# A nanobody against a Lachnospiraceae thioredoxin-like protein

A tyrosine stands out on one helix of the target, a thioredoxin-like protein from Lachnospiraceae, on a surface that also includes strands, loops and several acidic side chains. The binder is a 126-residue nanobody (VHH), numbered sequentially along its chain rather than by an antibody scheme.

Target sequence: MQVTLIVLFAHWCPKCNMMMPVVDEIEEVYKEQLEVVRIDIEKETEIAKDYSIQIVPTFVIMKQGNEVMRMAGIIGEEILKKRIETVIGK

Starting nanobody: QVQLVESGGGLVQAGGSLRLSCAVSGRTDSMLGMGWFRQAPGKEREFVATIRLLGPKILYADSVKGRFTISRDTAKNMVFLQMNSLKIEDTALYYCAVRYIEGPSGGESRVLETYWGQGTQVTVSS

Computed backbone of the complex, before any changes:
Amino acid sequence: MQVTLIVLFAHWCPKCNMMMPVVDEIEEVYKEQLEVVRIDIEKETEIAKDYSIQIVPTFVIMKQGNEVMRMAGIIGEEILKKRIETVIGK
Amino acid sequence: QVQLVESGGGLVQAGGSLRLSCAVSGRTDSMLGMGWFRQAPGKEREFVATIRLLGPKILYADSVKGRFTISRDTAKNMVFLQMNSLKIEDTALYYCAVRYIEGPSGGESRVLETYWGQGTQVTVSS
């Protein structure tokens, strides 16, 4: 099954900067089961407005074209990994 | 490689109904939305209906609300447009579109890309 982690961020956002190393680790660990997509909301301004993104960082887990989970702000690495594993079926 | 194949267009009397279909092949990951647009002769392409997949929502142009219904079949990767109470002004070339997140790997942001079908003609006669 195809699973995507979408990370919406802004370069001015300190919390986003704190979370990027966690995202990088997750991308490497789950690279065969998970696609990671980083969206700069300053470059993609219509996404923030059209998709109701008000807080960065926002993490969205998509499975087969459906949003199955959404989280925002600072998320612990183990919590984020566990939620990803639940969606990919580990 | 993403490919879109529309079908279901044709000639129909005013007040009639028609159902458009669009089969999407290739990738299913990173898809953000599916929708229908139309272009009448001498006019700009205009929005008809969309299903947003991120923060999911169905949206319609005011001109078609209550008459048209968009739906999808996730298993078959298809999107449909049921068109009821058709009017002469609905005559247009109807395009299926899908939106994906695309871009370089390695920590850079991705961008929205839209893929379009070739279009299917809908002609409404009096």

All structures here are computed, and every effect on binding is an estimate that no experiment has checked. Each mutant is compared with the parent sequence, meaning the best design up to that point. Substitutions are always in the binder. The model finds no reliable way to place the starting nanobody on the target.

## L54->S and S109->N

The mutant pairing L54->S in CDR2 with S109->N in CDR3 ranks worse. One substitution trades a hydrophobic side chain for a small hydroxyl, and the other trades a hydroxyl for an amide. Neither parent nor mutant docks convincingly, so no contacts explain the drop, and both substitutions are discarded.

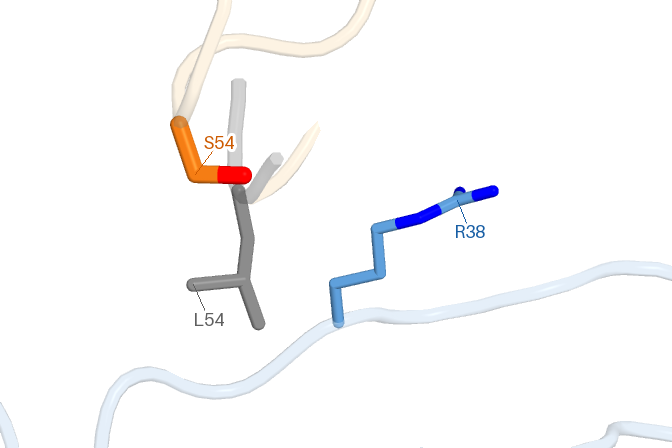
L54->S near target R38, with the old binder laid onto the new pose; in close-ups the old side chain is gray, the new one orange and target residues blue. Each close-up shows one of several predicted models, with close polar atoms joined by dashes; the text follows the consensus of the predictions, so the two can differ.

## R52->N

R52->N in CDR2 is disfavored by the calculation. It replaces a long, positively charged side chain with a short neutral one. The nanobody's placement remains uncertain, leaving no structural explanation, and R52 stays.

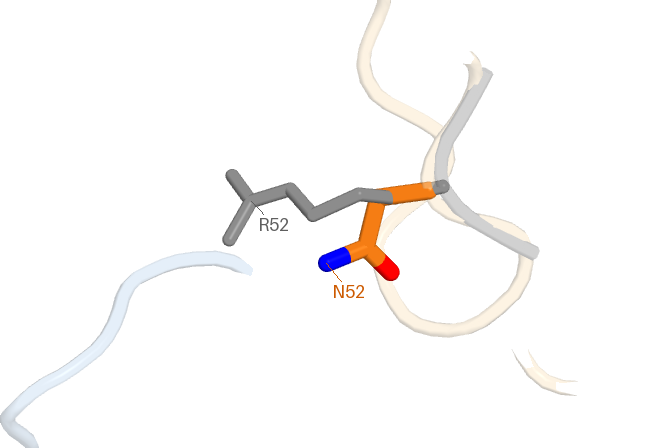
R52->N with the old binder laid onto the new pose and no target residue close enough to draw.

## L112->T

With L112->T in CDR3, the ranking is about the same. Threonine is smaller and more polar than leucine, but without a settled pose this says little about what the position needs at an interface. The parent sequence is unchanged.

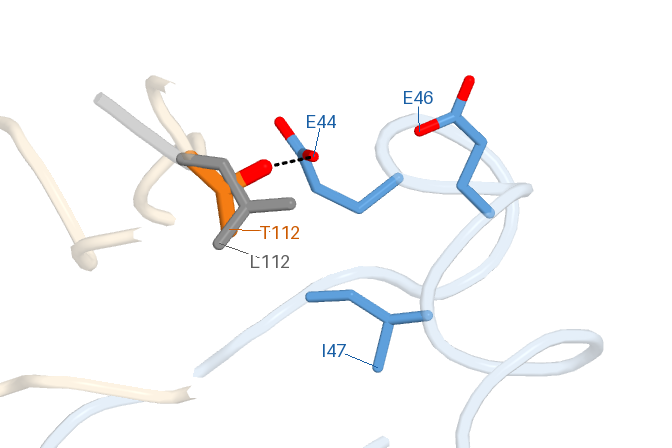
L112->T with target E44, E46 and I47.

## R110->H

R110->H in CDR3 is predicted to strengthen binding greatly, and a well-defined pose appears. H110 lies against target V37 and hydrogen bonds with the main chain of target R38, including a backbone-to-backbone bond.

Both target residues belong to a strand. A compact, mostly neutral ring plausibly fits along it better than arginine, which would bring positive charge close to target R38. This is an inference, since the parent offers no dependable pose for comparison. H110 is carried forward.

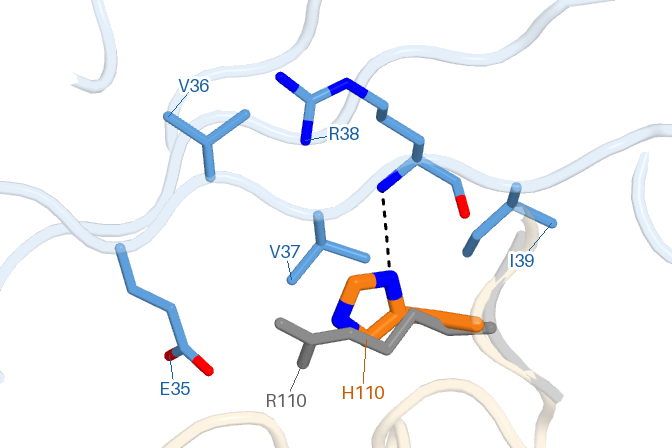
R110->H with the target stretch E35, V36, V37, R38 and I39.

## S30->F

By the model, the S30->F mutant in CDR1 is far more likely to bind. Serine makes a hydrogen bond to target E35, whereas phenylalanine rests on both E35 and V37 of the target. The ring can cover the valine and the aliphatic part of the glutamate, which probably outweighs the lost polar bond.

Neighboring contacts shift too. Binder R27 forms a salt bridge with target E35, while binder D29 sheds its close like-charge approach to E35 and hydrogen bonds to target T4. In CDR2, P56 settles against target E67. F30 joins the parent sequence.

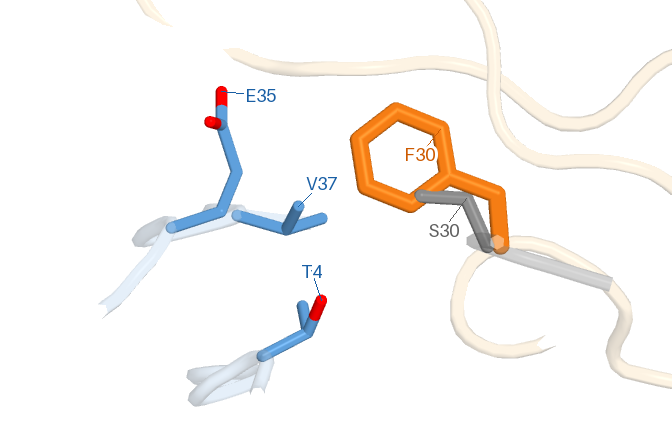
S30->F with target T4, E35 and V37.

## R27->H

The calculation disfavors R27->H in CDR1. The salt bridge to target E35 disappears, and histidine leans on target Q2 instead. Being shorter and mostly uncharged, it is probably a poor replacement for arginine opposite a carboxylate. Binder R99 also switches its salt bridge from target E44 to D50. R27 is retained.

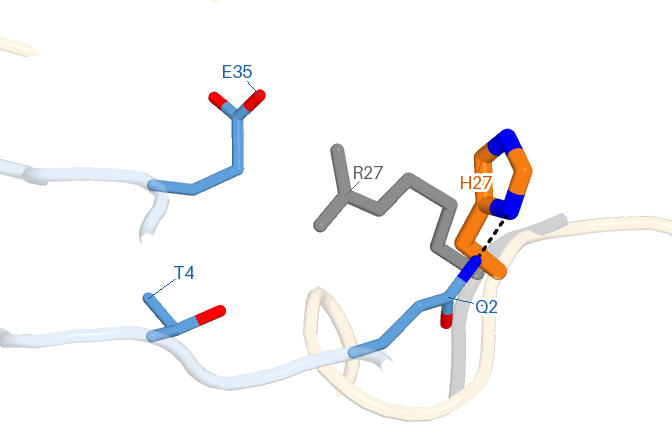
R27->H with target Q2, T4 and E35.

## T28->L

T28->L in CDR1 leaves predicted binding essentially unchanged. Threonine only grazes target Q2, Q64 and G65, while leucine makes firmer contact with Q64. Extra hydrophobic bulk against this polar loop seems to earn little, and the parent sequence keeps T28.

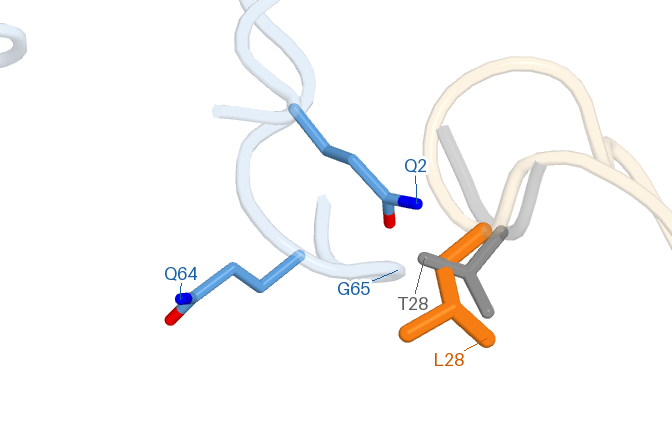
T28->L with target Q2, Q64 and G65.

## L53->F and G55->A

The CDR2 mutant carrying L53->F and G55->A is predicted to bind better. L53 only brushes target M62, G65 and E67, but F53 forms a main-chain hydrogen bond with the backbone of E67. A55 keeps the backbone bond that glycine makes to E67 and adds contact with target Y51. Framework residue R72 comes to rest on target G65, while binder R52 gives up its packing and salt bridge with target D50.

Alanine offers a methyl group to the tyrosine and restricts the backbone more than glycine does, so the loop may be better seated. The two substitutions are not tested separately, and neither can take the credit alone. Both enter the parent sequence.

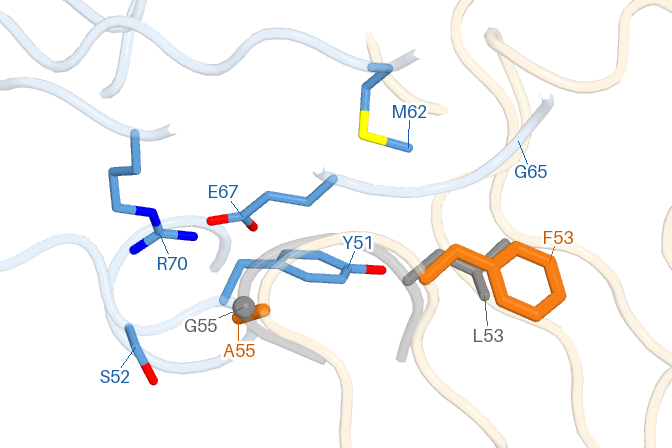
G55->A and L53->F with target Y51, S52, M62, G65, E67 and R70.

## R27->H

On the updated parent sequence, R27->H ranks worse. The bridge to target E35 is lost, and this time histidine finds no lasting contact. Binder T28 and R72 come away from target G65, binder R99 loses its bridge to target E44, and binder E108 sits near the like-charged target D40.

The same result in two backgrounds supports the inference that the pairing with E35 helps hold the nanobody in place. Arginine stays.

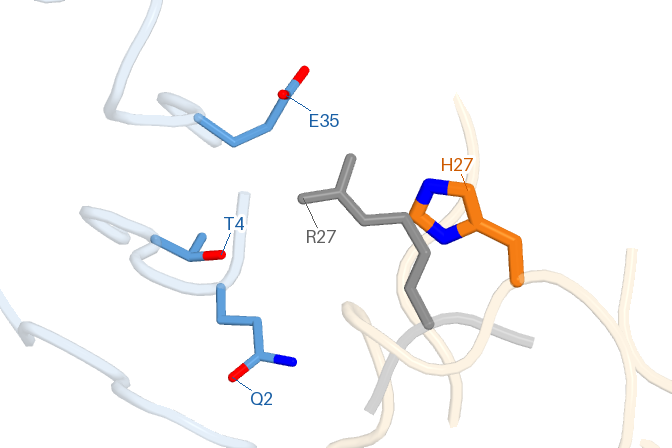
R27->H with target Q2, T4 and E35.

## F30->I and V111->I

Combining F30->I in CDR1 with V111->I in CDR3 is predicted to weaken binding. Isoleucine at 30 only skims target T4 and E35, without the ring's packing on E35 and V37. Position 111 makes marginal contact with target E44 in either form. Binder I101 gains contact with target I39, but binder T28 leaves target G65 and the bridge from binder R99 to target E44 breaks.

Loss of the ring is the likelier cause, although this mutant does not isolate it. Neither substitution is kept.

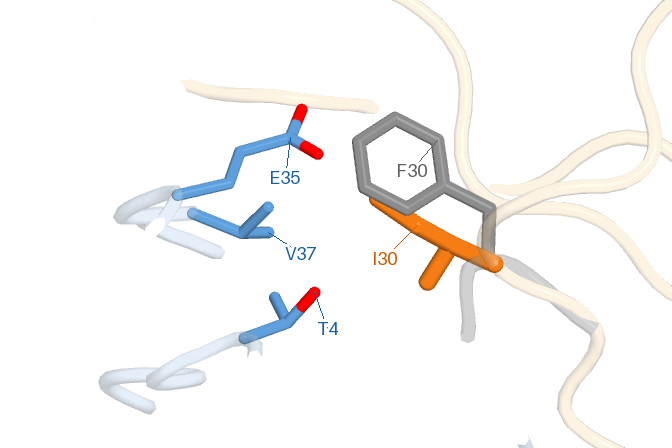
F30->I with target T4, E35 and V37.

## T28->S and F30->T

With T28->S and F30->T together in CDR1, the nanobody is less likely to bind, by the model. S28 makes only glancing contact with target Q64 and G65, where threonine sits against G65. T30 hardly reaches target T4 and E35 and no longer covers V37.

Binder D29 again approaches the like-charged target E35, as it does with serine at 30, which suggests that a small polar residue there leaves the loop less well arranged. Binder I101 picks up target I39, and binder R99 loses target E44. The parent sequence stands.

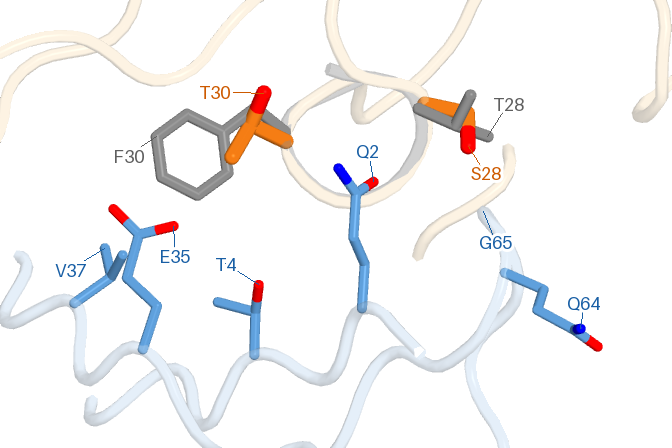
F30->T and T28->S with target Q2, T4, E35, V37, Q64 and G65.

## R99->Y

The R99->Y mutant in CDR3 ranks far worse. Arginine forms a salt bridge with target E44, and with tyrosine the model can no longer place the nanobody reliably. A rigid, neutral ring may be a poor fit beside this acidic part of the target, though there is no dependable structure to confirm that. R99 remains.

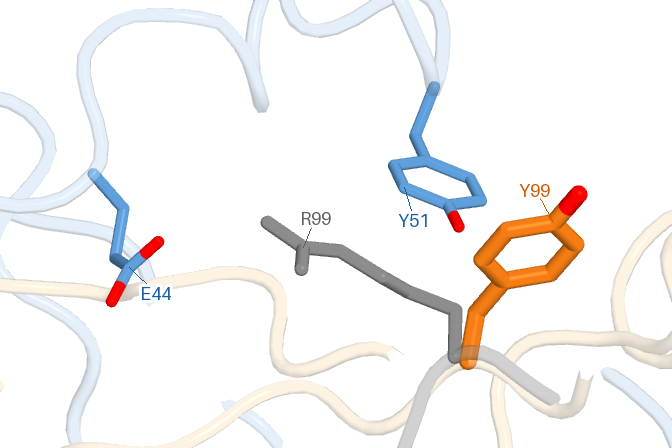
R99->Y with target E44 and Y51, the mutant laid onto the earlier design's pose.

## T28->Q

T28->Q makes no appreciable difference to the ranking. Threonine's packing on target G65 gives way to a light touch on Q64 and G65. Together with the leucine result, this suggests a tolerant position whose contact contributes little. The substitution is not adopted.

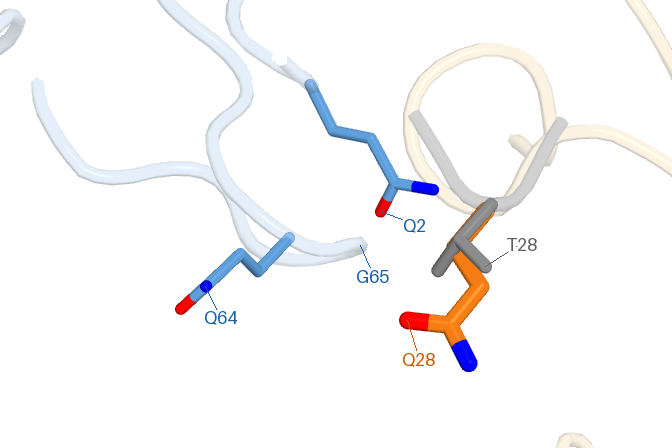
T28->Q with target Q2, Q64 and G65.

## R99->K

R99->K is predicted to bind about as well as the parent sequence. Lysine does not keep the salt bridge with target E44 and only just reaches target Y51, so that particular bridge appears dispensable. What lysine shares with arginine, and tyrosine lacks, is a flexible, positively charged side chain, which may suit the region around target E44 and D50 even without a fixed partner. Arginine is left in place.

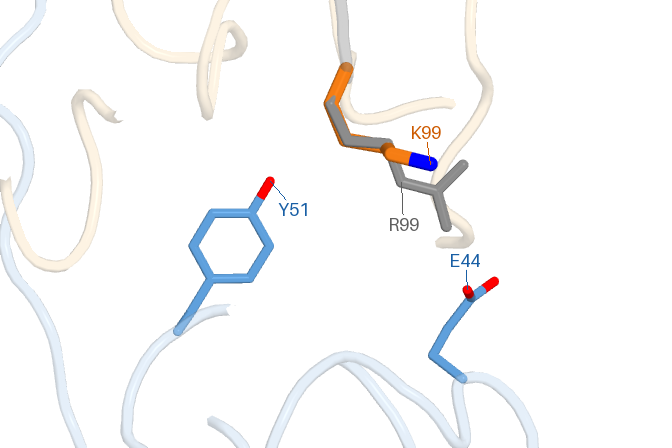
R99->K with target E44 and Y51.

## L112->G

L112->G is predicted to weaken binding. In the current parent, leucine nestles against target E44 and I47, and its backbone hydrogen bonds to E44. Glycine holds no stable contact, and the nanobody adopts a different pose.

Removing the side chain probably costs both hydrophobic contact and backbone restraint. The earlier neutral result with threonine comes from a design with no settled pose, so it does not test these contacts. L112 stays.

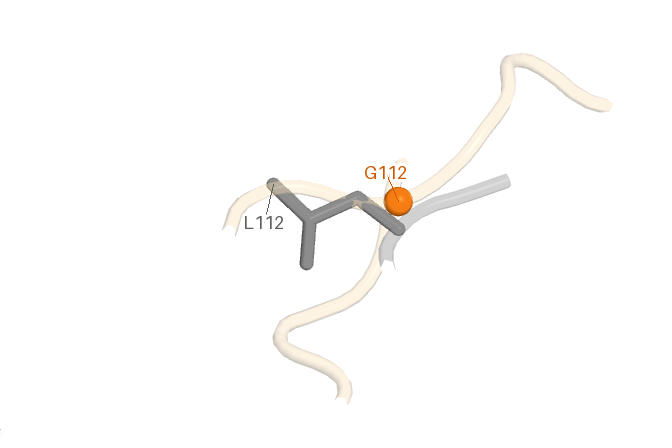
L112->G with the old binder laid onto the new pose and no target residue close enough to draw.

## F30->L and R99->I

The mutant with F30->L and R99->I is strongly disfavored by the calculation. L30 only grazes target T4, E35 and V37, and I99 has faint contact with target Y51 in place of the bridge to E44. Binder L32 trades its packing on Y51 for a backbone hydrogen bond to it. Binder T28 loses target G65, and binder F53 loses its backbone bond with target E67.

The large drop fits the loss of both the ring at 30 and the charge at 99, but their shares cannot be separated. Both substitutions are dropped.

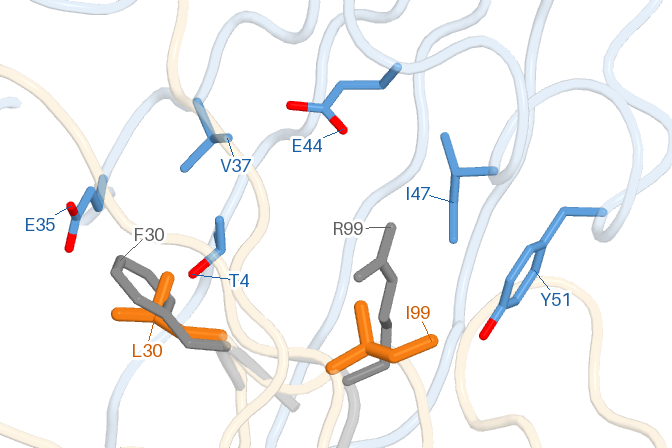
F30->L and R99->I with target T4, E35, V37, E44, I47 and Y51.

## L112->S

By the model, L112->S makes the nanobody less likely to bind. Serine keeps the backbone hydrogen bond to target E44 and adds another from its side chain, but gives up leucine's packing on E44 and I47. Binder L32 now contacts target I47, binder V111 rests on target E44, and binder R99 bridges to target D50, while binder F53 loses its backbone bond with target E67.

As with glycine, the likely lesson is that the docked loop benefits from hydrophobic bulk here, which an extra hydrogen bond does not replace. Leucine is kept.

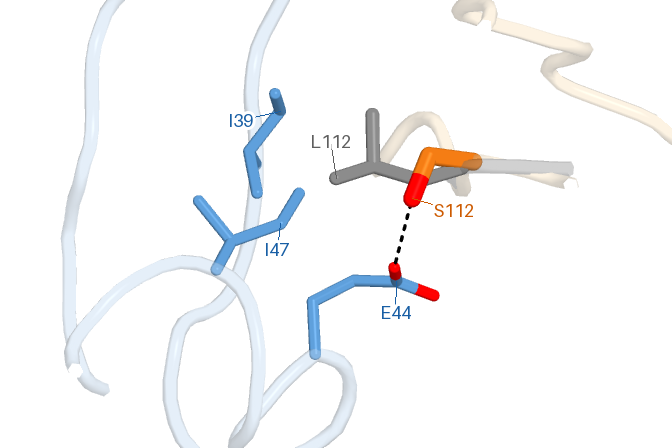
L112->S with target I39, E44 and I47.

## The final design

The best design carries S30->F, L53->F, G55->A and R110->H. It ranks far better than the starting nanobody, and its interface is modeled with confidence.

Final sequence: QVQLVESGGGLVQAGGSLRLSCAVSGRTDFMLGMGWFRQAPGKEREFVATIRFLAPKILYADSVKGRFTISRDTAKNMVFLQMNSLKIEDTALYYCAVRYIEGPSGGESHVLETYWGQGTQVTVSS

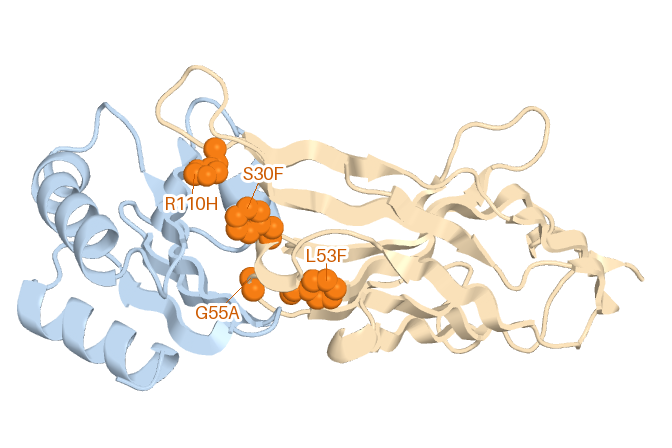
The whole final complex, with the target pale blue, the binder pale orange and side chains that differ from the start as orange spheres.

## What the predictions favor on this target

The largest predicted gains come along the target strand running from E35 to R38. The calculations favor an aromatic ring at binder position 30, covering E35 and V37, and histidine at 110, lying on V37 and bonding to the R38 backbone. Arginine at 27 supplies a partner for E35. Binder I101 adds packing on target I6 and V37, though it is never varied.

Target Y51 is met by binder L32, R52, L54 and A55, while CDR2 hydrogen bonds to target E67 through its backbone. Here F53 and A55 are favored as a pair. Near target E44 and I47, the predictions favor leucine at 112 and a positive side chain at 99, with arginine and lysine about equal. Position 28 tolerates leucine or glutamine without benefit.

The substitutions to avoid, by the model, are histidine at 27, tyrosine at 99, and glycine or serine at 112. Every mutant that replaces F30 with a smaller residue also ranks worse, as does the one with isoleucine at 99, although each of these carries a second substitution.